The target was a contact-dependent growth inhibition system immunity protein from Nocardiopsis. Proteins of this class protect bacteria by neutralizing a matching toxin.

Target sequence: MSNIEEKYPTIKKLFITYLHQDWTIDGENLPDLFENLKALQGMSADLIQEINSLLSENYSNEDLDYIFFNRWLAGYEPDEDEGETWHDVLRQIRSISESYSQK

Starting binder, a 118-residue nanobody: QVQLVESGGGLVQAGGSLRLSCAASGSTLSKYAVGWYRQAPGKQRDFLAVILRRGYTNYADSVKGRFTISRDNAKNTAYLQMNSLKVEDTAVYYCAALNTRNAAEQYWGQGTQVTVSS

Backbone model:
Amino acid sequence: MSNIEEKYPTIKKLFITYLHQDWTIDGENLPDLFENLKALQGMSADLIQEINSLLSENYSNEDLDYIFFNRWLAGYEPDEDEGETWHDVLRQIRSISESYSQK
Amino acid sequence: QVQLVESGGGLVQAGGSLRLSCAASGSTLSKYAVGWYRQAPGKQRDFLAVILRRGYTNYADSVKGRFTISRDNAKNTAYLQMNSLKVEDTAVYYCAALNTRNAAEQYWGQGTQVTVSS
């Protein structure tokens, strides 16, 4: 098994430090968190690179559930009622990150 | 709108056990993560445990191994099993239903008192 923590340290930091069980203290949703927190804006270039690399792999949604929920203890969840997967959440984070890395 | 009512609190001797319930009405609890928190007099509210929609759990270090969160979506209820209770666990216990994508959607119970005597 590849060591995802070594491959994706910035994604790990995003979830452990900011998208934990109390993430709602910092904002209403993902875009609002990035707007409110300069640290997340500063991670944007690294997030884009790591998300592109992760999405190029063949992780299943079940693999990502285990990583994000079990290993990284995420408090943010994909919206299953809307068919959202972890891949969709990562694409959203990449899109948000791109708006800050252009500055 | 979701209304939450905690129950199962009361007086218990140190080393004892209690099971708290968080019964939901007005909407289905299965759409939310459920968290348990507590607040002792003069202190800030502390996180204890959360159970996500997919069933993953996380615990504060202070209760890990002693407390167990669970949910029964068919009964629209979540639970906190509290074992090996200590006097330090004395507090008002709250459950919360949390939209894990939108912080504007949170619902809180009014709390249930737990008192642990030596």

The site on the target combined a helical patch (D65, Y66, F69, N70), a largely loop stretch from L73 to D81 that was rich in acidic residues, and a segment from Q21 to E28. The nanobody's CDR2 faced the helical patch, its CDR3 reached toward E28, and both met the acidic stretch. Residues are numbered sequentially along each chain, not by an antibody scheme. All structures and effects on binding described here were computed, so they are plausible estimates rather than measurements.

## Design 1: A103P

In the A103P variant, the binder's predicted hold on the target was much weaker. A103, in CDR3, had rested against target T24 and E28 and formed a backbone-to-backbone hydrogen bond with E28. The variant could not be placed reliably on the target. Proline lacks an amide hydrogen and restricts the backbone, and either property could have disrupted that pairing.

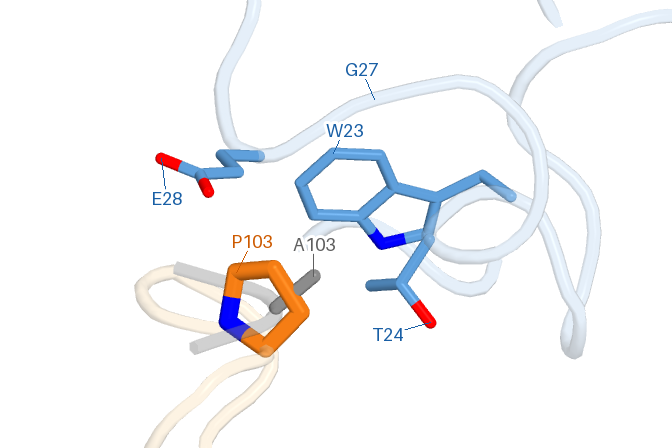
A103P near target T24 and E28, with the old side chain in gray, the new one in orange and target residues in blue. Dashes in these pictures mark polar contacts in a single prediction; the description keeps to bonds found in a majority of the models.

## Design 2: N99W

What N99W did was reduce predicted binding. N99, in CDR3, had only grazed target W23, and with tryptophan there the binding geometry became uncertain. The bulky ring may have crowded the interface or reshaped the loop.

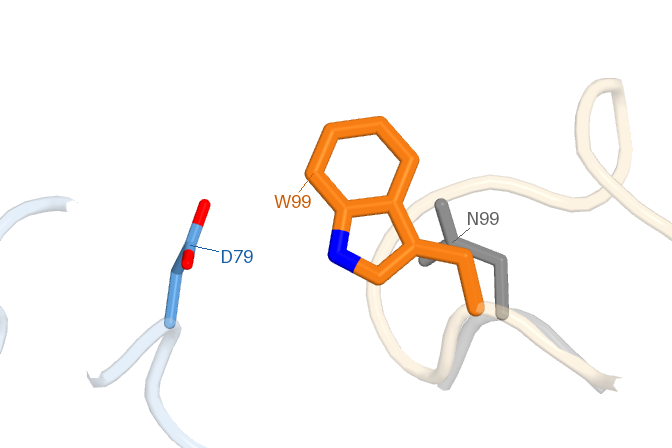
N99W, shown with target D79.

## Design 3: Y56D

Set against the best design so far, still the starting one, Y56D was predicted to bind more weakly. The CDR2 tyrosine had lain against target D65, F69 and N70. No dependable complex emerged for the variant, but losing the ring and placing a negative charge near D65 were both plausible costs.

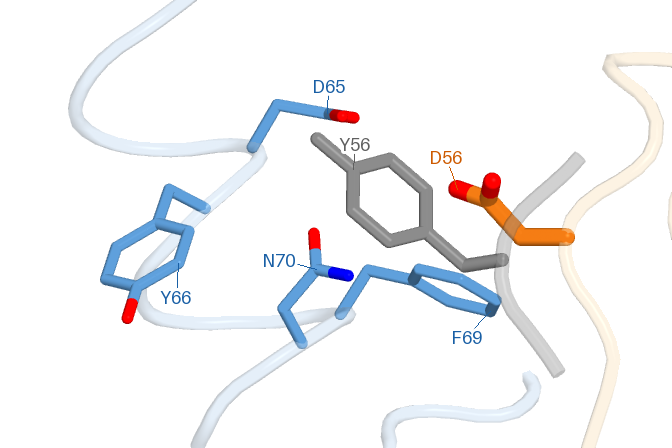
Y56D beside target D65, Y66, F69 and N70.

## Design 4: N58S

In the N58S variant, the modelled hold was weaker. N58, in CDR2, had leaned on target L73. The shorter serine may have failed to reach it, although the variant's placement was too uncertain to tell.

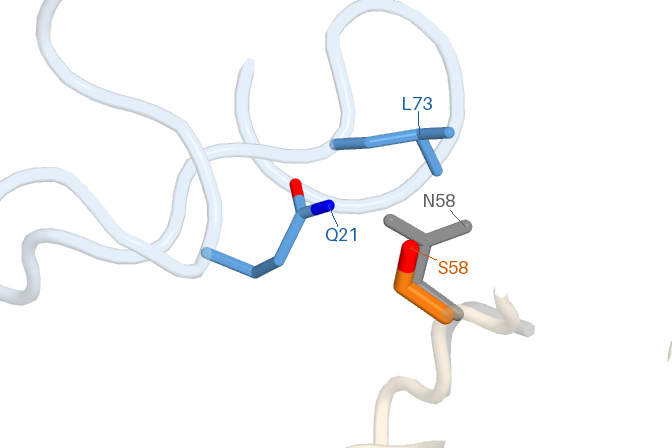
N58S with target Q21 and L73.

## Design 5: T100S

The effect of T100S was to lower predicted binding. T100, in CDR3, had touched target G75 and E77 and hydrogen-bonded to E77. Serine keeps the hydroxyl but lacks the methyl group, which may have helped with packing or loop shape. No trustworthy arrangement was found for this variant.

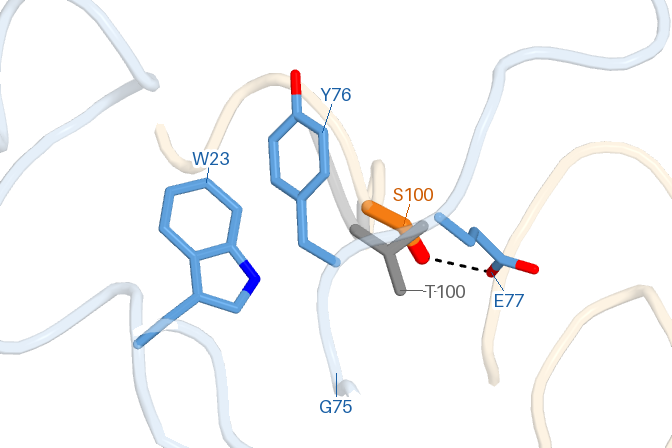
T100S near target G75, Y76 and E77.

## Design 6: N58M/R101K

Compared with the best design so far, N58M/R101K was expected to bind less well. Besides replacing the CDR2 contact with target L73, it shortened R101 in CDR3, which had run along target Y76 and E77 and formed a salt bridge with D79. The complex was poorly defined, and the loss could not be assigned to either edit.

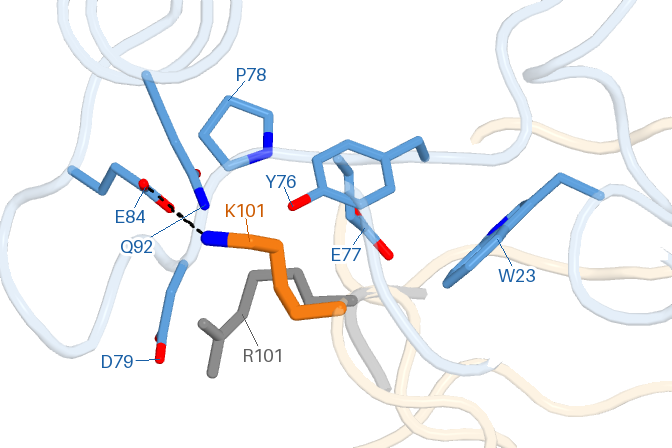
The R101K edit with target Y76, E77 and D79.

## Design 7: L52V

In the L52V variant, the predicted hold was stronger. L52, in CDR2, had contacted target F69 and E77, whereas valine kept only F69. Elsewhere, binder framework residue Y37 gained a hydrogen bond to target D22, and binder Y56 reached target Y66. The shorter hydrophobic side chain perhaps let the surrounding surfaces settle together. L52V was carried forward.

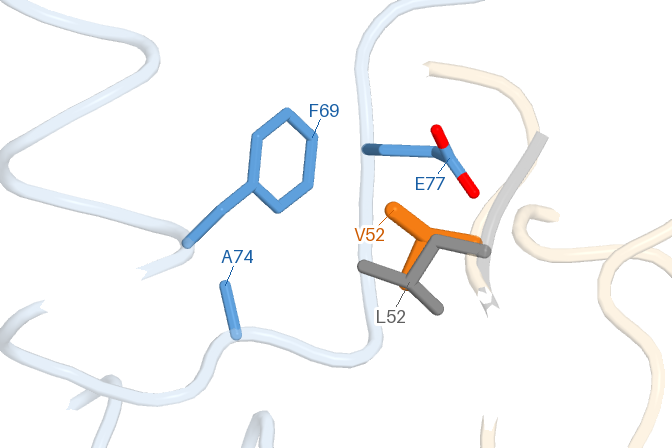
L52V with target F69, A74 and E77.

## Design 8: Y56Q

What Y56Q did was sharply reduce predicted binding. The tyrosine had covered target D65, Y66, F69 and N70, but glutamine merely brushed part of this patch. Binder Y37 also lost its bond to D22, and binder R53 lost its backbone hydrogen bond and packing with E77. Since glutamine is neutral, the result suggested that the ring itself mattered, beyond any repulsion in Y56D.

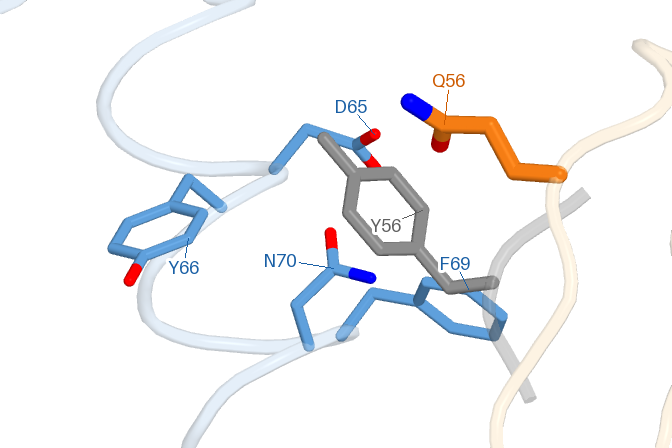
Y56Q facing target D65, Y66, F69 and N70.

## Design 9: A103G

Against the best design so far, A103G was predicted to bind more tightly. Glycine gave up alanine's packing on target T24 and E28 but preserved the backbone hydrogen bond with E28, while neighboring binder A104 came to rest on E28. A small adjustment of CDR3 may have accounted for the gain. A103G was kept alongside L52V.

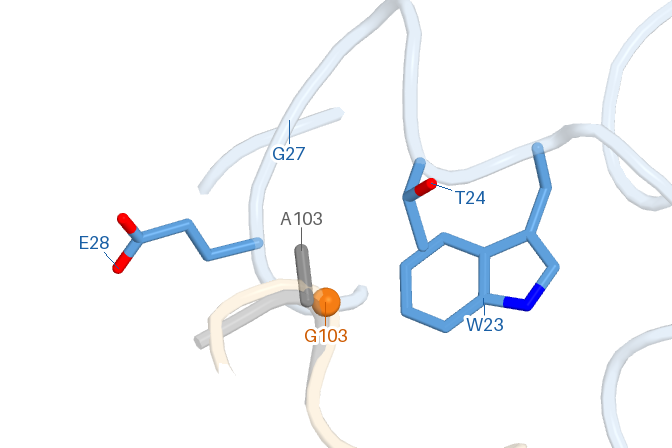
A103G near target T24, G27 and E28.

## Design 10: R53K/R101K

In the R53K/R101K variant, the computed hold was weaker. In CDR2, K53 retained arginine's contacts with target E77 but lost the salt bridge to D81. In CDR3, R101 had by now shifted to pair with target E84 and hydrogen-bond to Y76 and Q92. Lysine kept the E84 salt bridge and packing on Y76, but lost those hydrogen bonds and a contact with D79. Arginine's longer reach and branched polar tip probably counted at one or both positions.

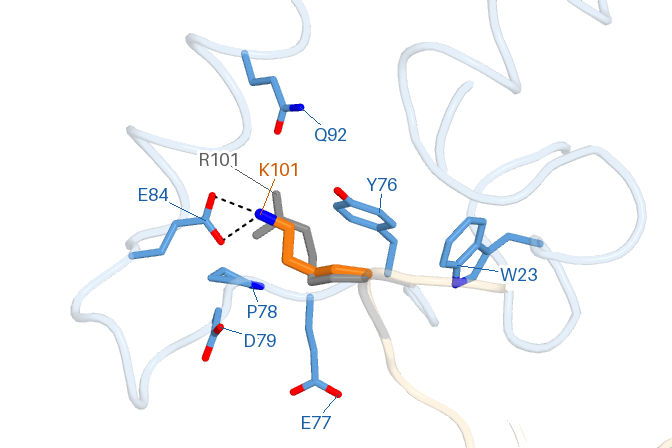
The R101K edit among target Y76, D79, E84 and Q92.

## Design 11: Y56A

The effect of Y56A was to reduce predicted binding. Of the helical patch under the tyrosine, alanine only skimmed target F69. The interface rearranged: binder Y37 switched from target D22 to the Q21 backbone, binder R45 formed a salt bridge with D22, and binder V50 met F69, while binder R53 let go of E77. The new contacts apparently did not make up for the missing ring.

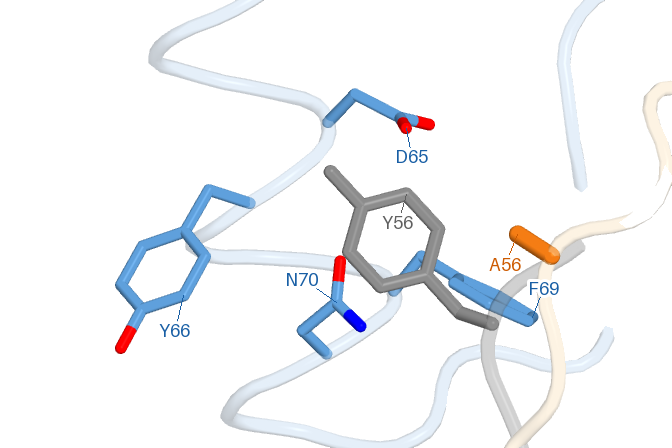
Y56A opposite target D65, Y66, F69 and N70.

## Design 12: V50P

Relative to the best design so far, V50P was expected to bind far more weakly. Proline at this CDR2 position still touched target Q21, as valine had. Binder R53 gained a salt bridge with D79, and binder Y37 lost its hydrogen bond to D22. These changes hardly explained so large a drop; proline may have strained the strand leading into the loop.

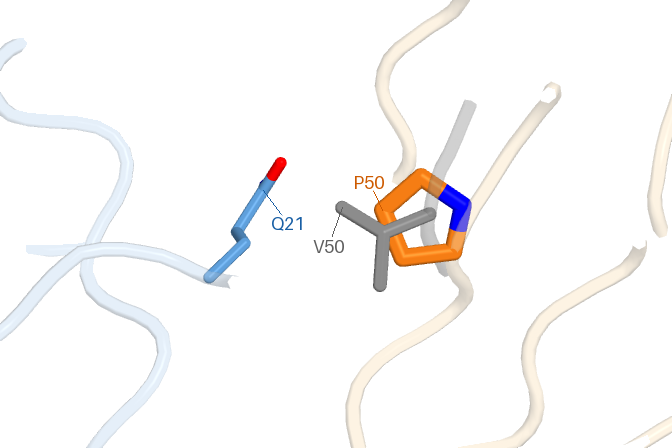
V50P next to target Q21.

## Design 13: A33V

In the A33V variant, the predicted hold was much weaker. Both alanine and valine at this CDR1 position made only slight contact with target E77, so the contacts offered no explanation. The branched side chain might have crowded the binder's own loops.

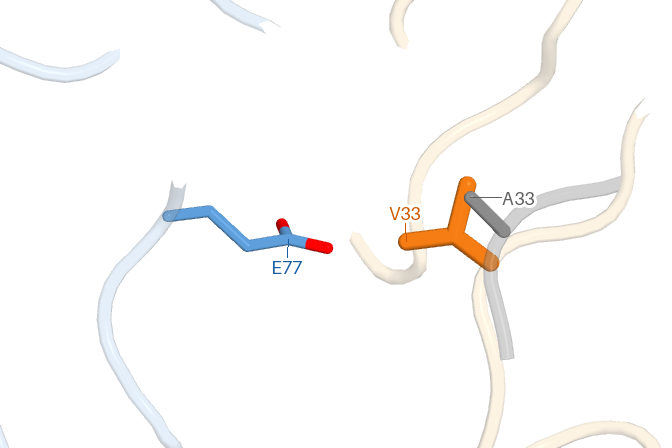
A33V with target E77.

## Design 14: R54K/N102S

What R54K/N102S did was boost predicted binding. In CDR2, K54 preserved arginine's salt bridges with target D65 and E80 and its contact with F69. It also packed against D65 instead of E80 and added a backbone hydrogen bond to E77. In CDR3, S102 lightly touched target W23 and E28, as asparagine had, and now T24 too. Lysine seemed to suit this acidic spot, but neither edit was tested alone, so the gain belonged to the pair. Both were carried forward.

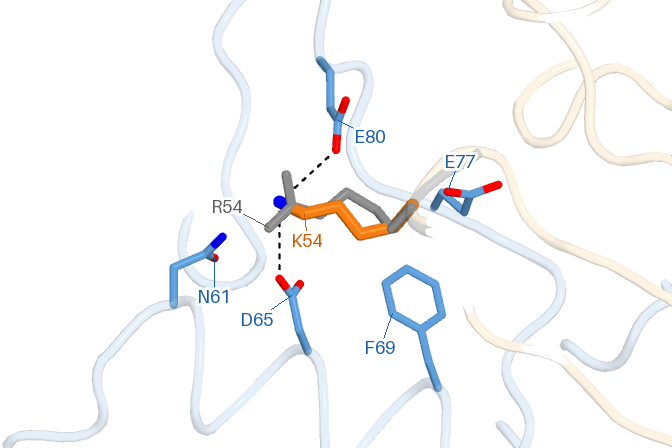
The R54K edit with target D65, F69, E77 and E80.

## Design 15: Y56I

Measured against the best design so far only in prediction, Y56I bound far more weakly. Isoleucine kept the contact with target F69 but lost D65, Y66 and N70. Binder V50 also left Q21, V52 left E77, and R53 lost its backbone bond to E77. Hydrophobicity alone seemed unable to replace tyrosine's broad, flat surface.

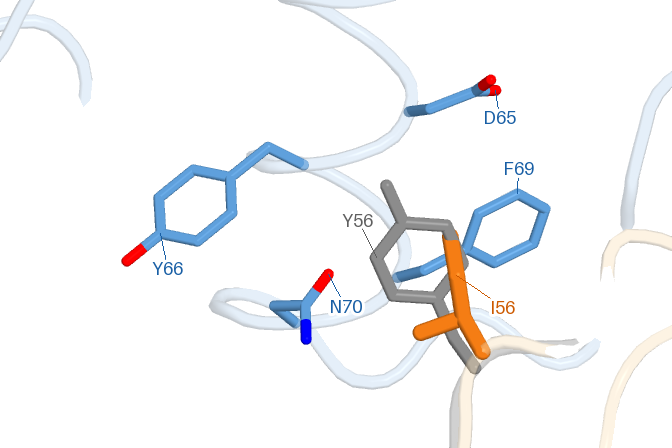
Y56I beside target D65, Y66, F69 and N70.

## Design 16: V52W

In the V52W variant, the modelled hold was much weaker. V52, in CDR2, by now touched target E77 as well as F69. Tryptophan kept F69, spread over L73, A74 and G75, and hydrogen-bonded to the A74 backbone. However, it lost E77, binder R53 and K54 lost their backbone bonds to that residue, and binder Y37 no longer rested on D22. The large ring probably wedged CDR2 away from E77, consistent with the earlier preference for valine over leucine.

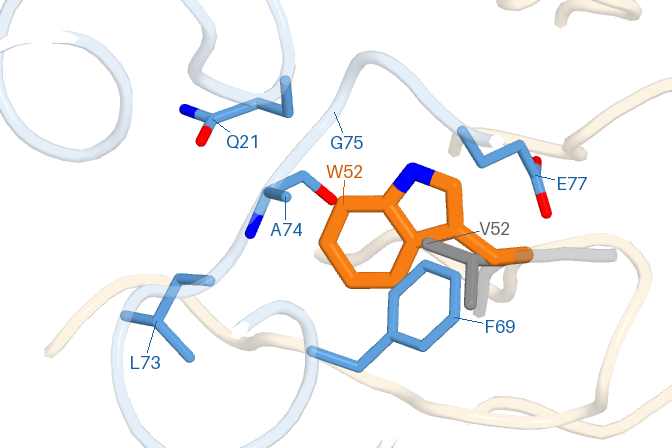
V52W among target F69, L73, A74, G75 and E77.

## Design 17: G103S

The effect of G103S was to leave predicted binding about as it was. Serine maintained the CDR3 backbone bond with target E28 and restored packing on T24 and E28. Alanine had made similar contacts yet ranked below glycine, so packing did not explain the differences among these small residues. Glycine was retained.

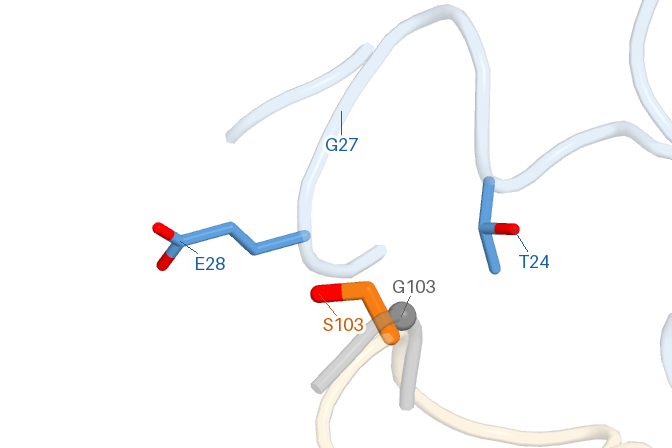
G103S near target T24, G27 and E28.

## Design 18: N58G/T100P

Compared with the best design so far, N58G/T100P was predicted to bind far less tightly. In CDR2, G58 all but lost target L73, which binder framework residue F47 now touched. In CDR3, P100 still lay against target E77 but lacked threonine's backbone-to-backbone hydrogen bond with it, as might be expected without an amide hydrogen. Binder R53 also lost its backbone bond to E77, and binder Y37 released D22. Either edit could have contributed.

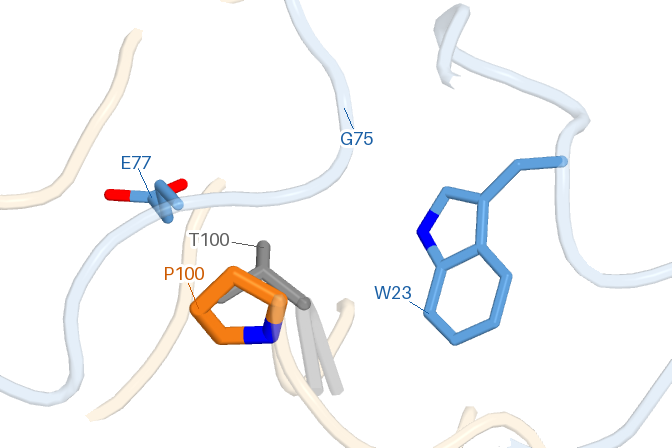
The T100P edit with target W23, G75 and E77.

## The final design

The best design overall was design 14, which carried L52V/R54K/N102S/A103G. It was predicted to bind far better than the starting nanobody, with a confidently modelled interface.

Final sequence: QVQLVESGGGLVQAGGSLRLSCAASGSTLSKYAVGWYRQAPGKQRDFLAVIVRKGYTNYADSVKGRFTISRDNAKNTAYLQMNSLKVEDTAVYYCAALNTRSGAEQYWGQGTQVTVSS

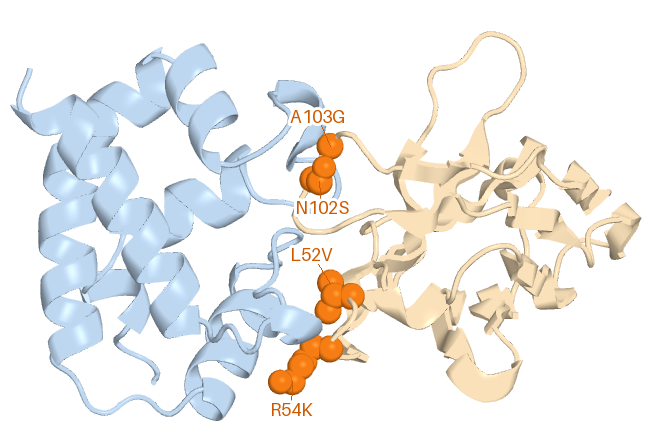
The final complex, with the target in pale blue, the binder in pale orange and side chains that differ from the start as orange spheres.

## What the target wants from a binder

The predictions favored a broad aromatic side chain over the target's D65, Y66, F69 and N70: binder Y56 outperformed every acidic, polar, small or aliphatic replacement tried. Beside target F69, they favored a compact hydrophobic residue, V52, with N58 resting on L73.

Around the target's acidic residues, they favored positive charges, with binder R53 paired to D81, K54 to D65 and E80, and R101 to E84. Lysine was accommodated at 54, whereas arginine was the better-supported choice at 53 and 101, although those positions were changed only in paired edits. Backbone hydrogen bonds ran from binder R53, K54 and T100 to target E77, and from position 103 to E28, where glycine or serine served about equally. At the edge, binder Y37 bonded to target D22, F47 and V50 lay against Q21, and Q106 bonded to T24.

The predictions argued against proline at binder positions 50 and 103, and probably 100, against added bulk at 33, 52 and 99, and against trimming N58 or T100 to serine. They favored small edits that preserved the backbone bonds to E77 and E28 over new contacts gained at the expense of those bonds.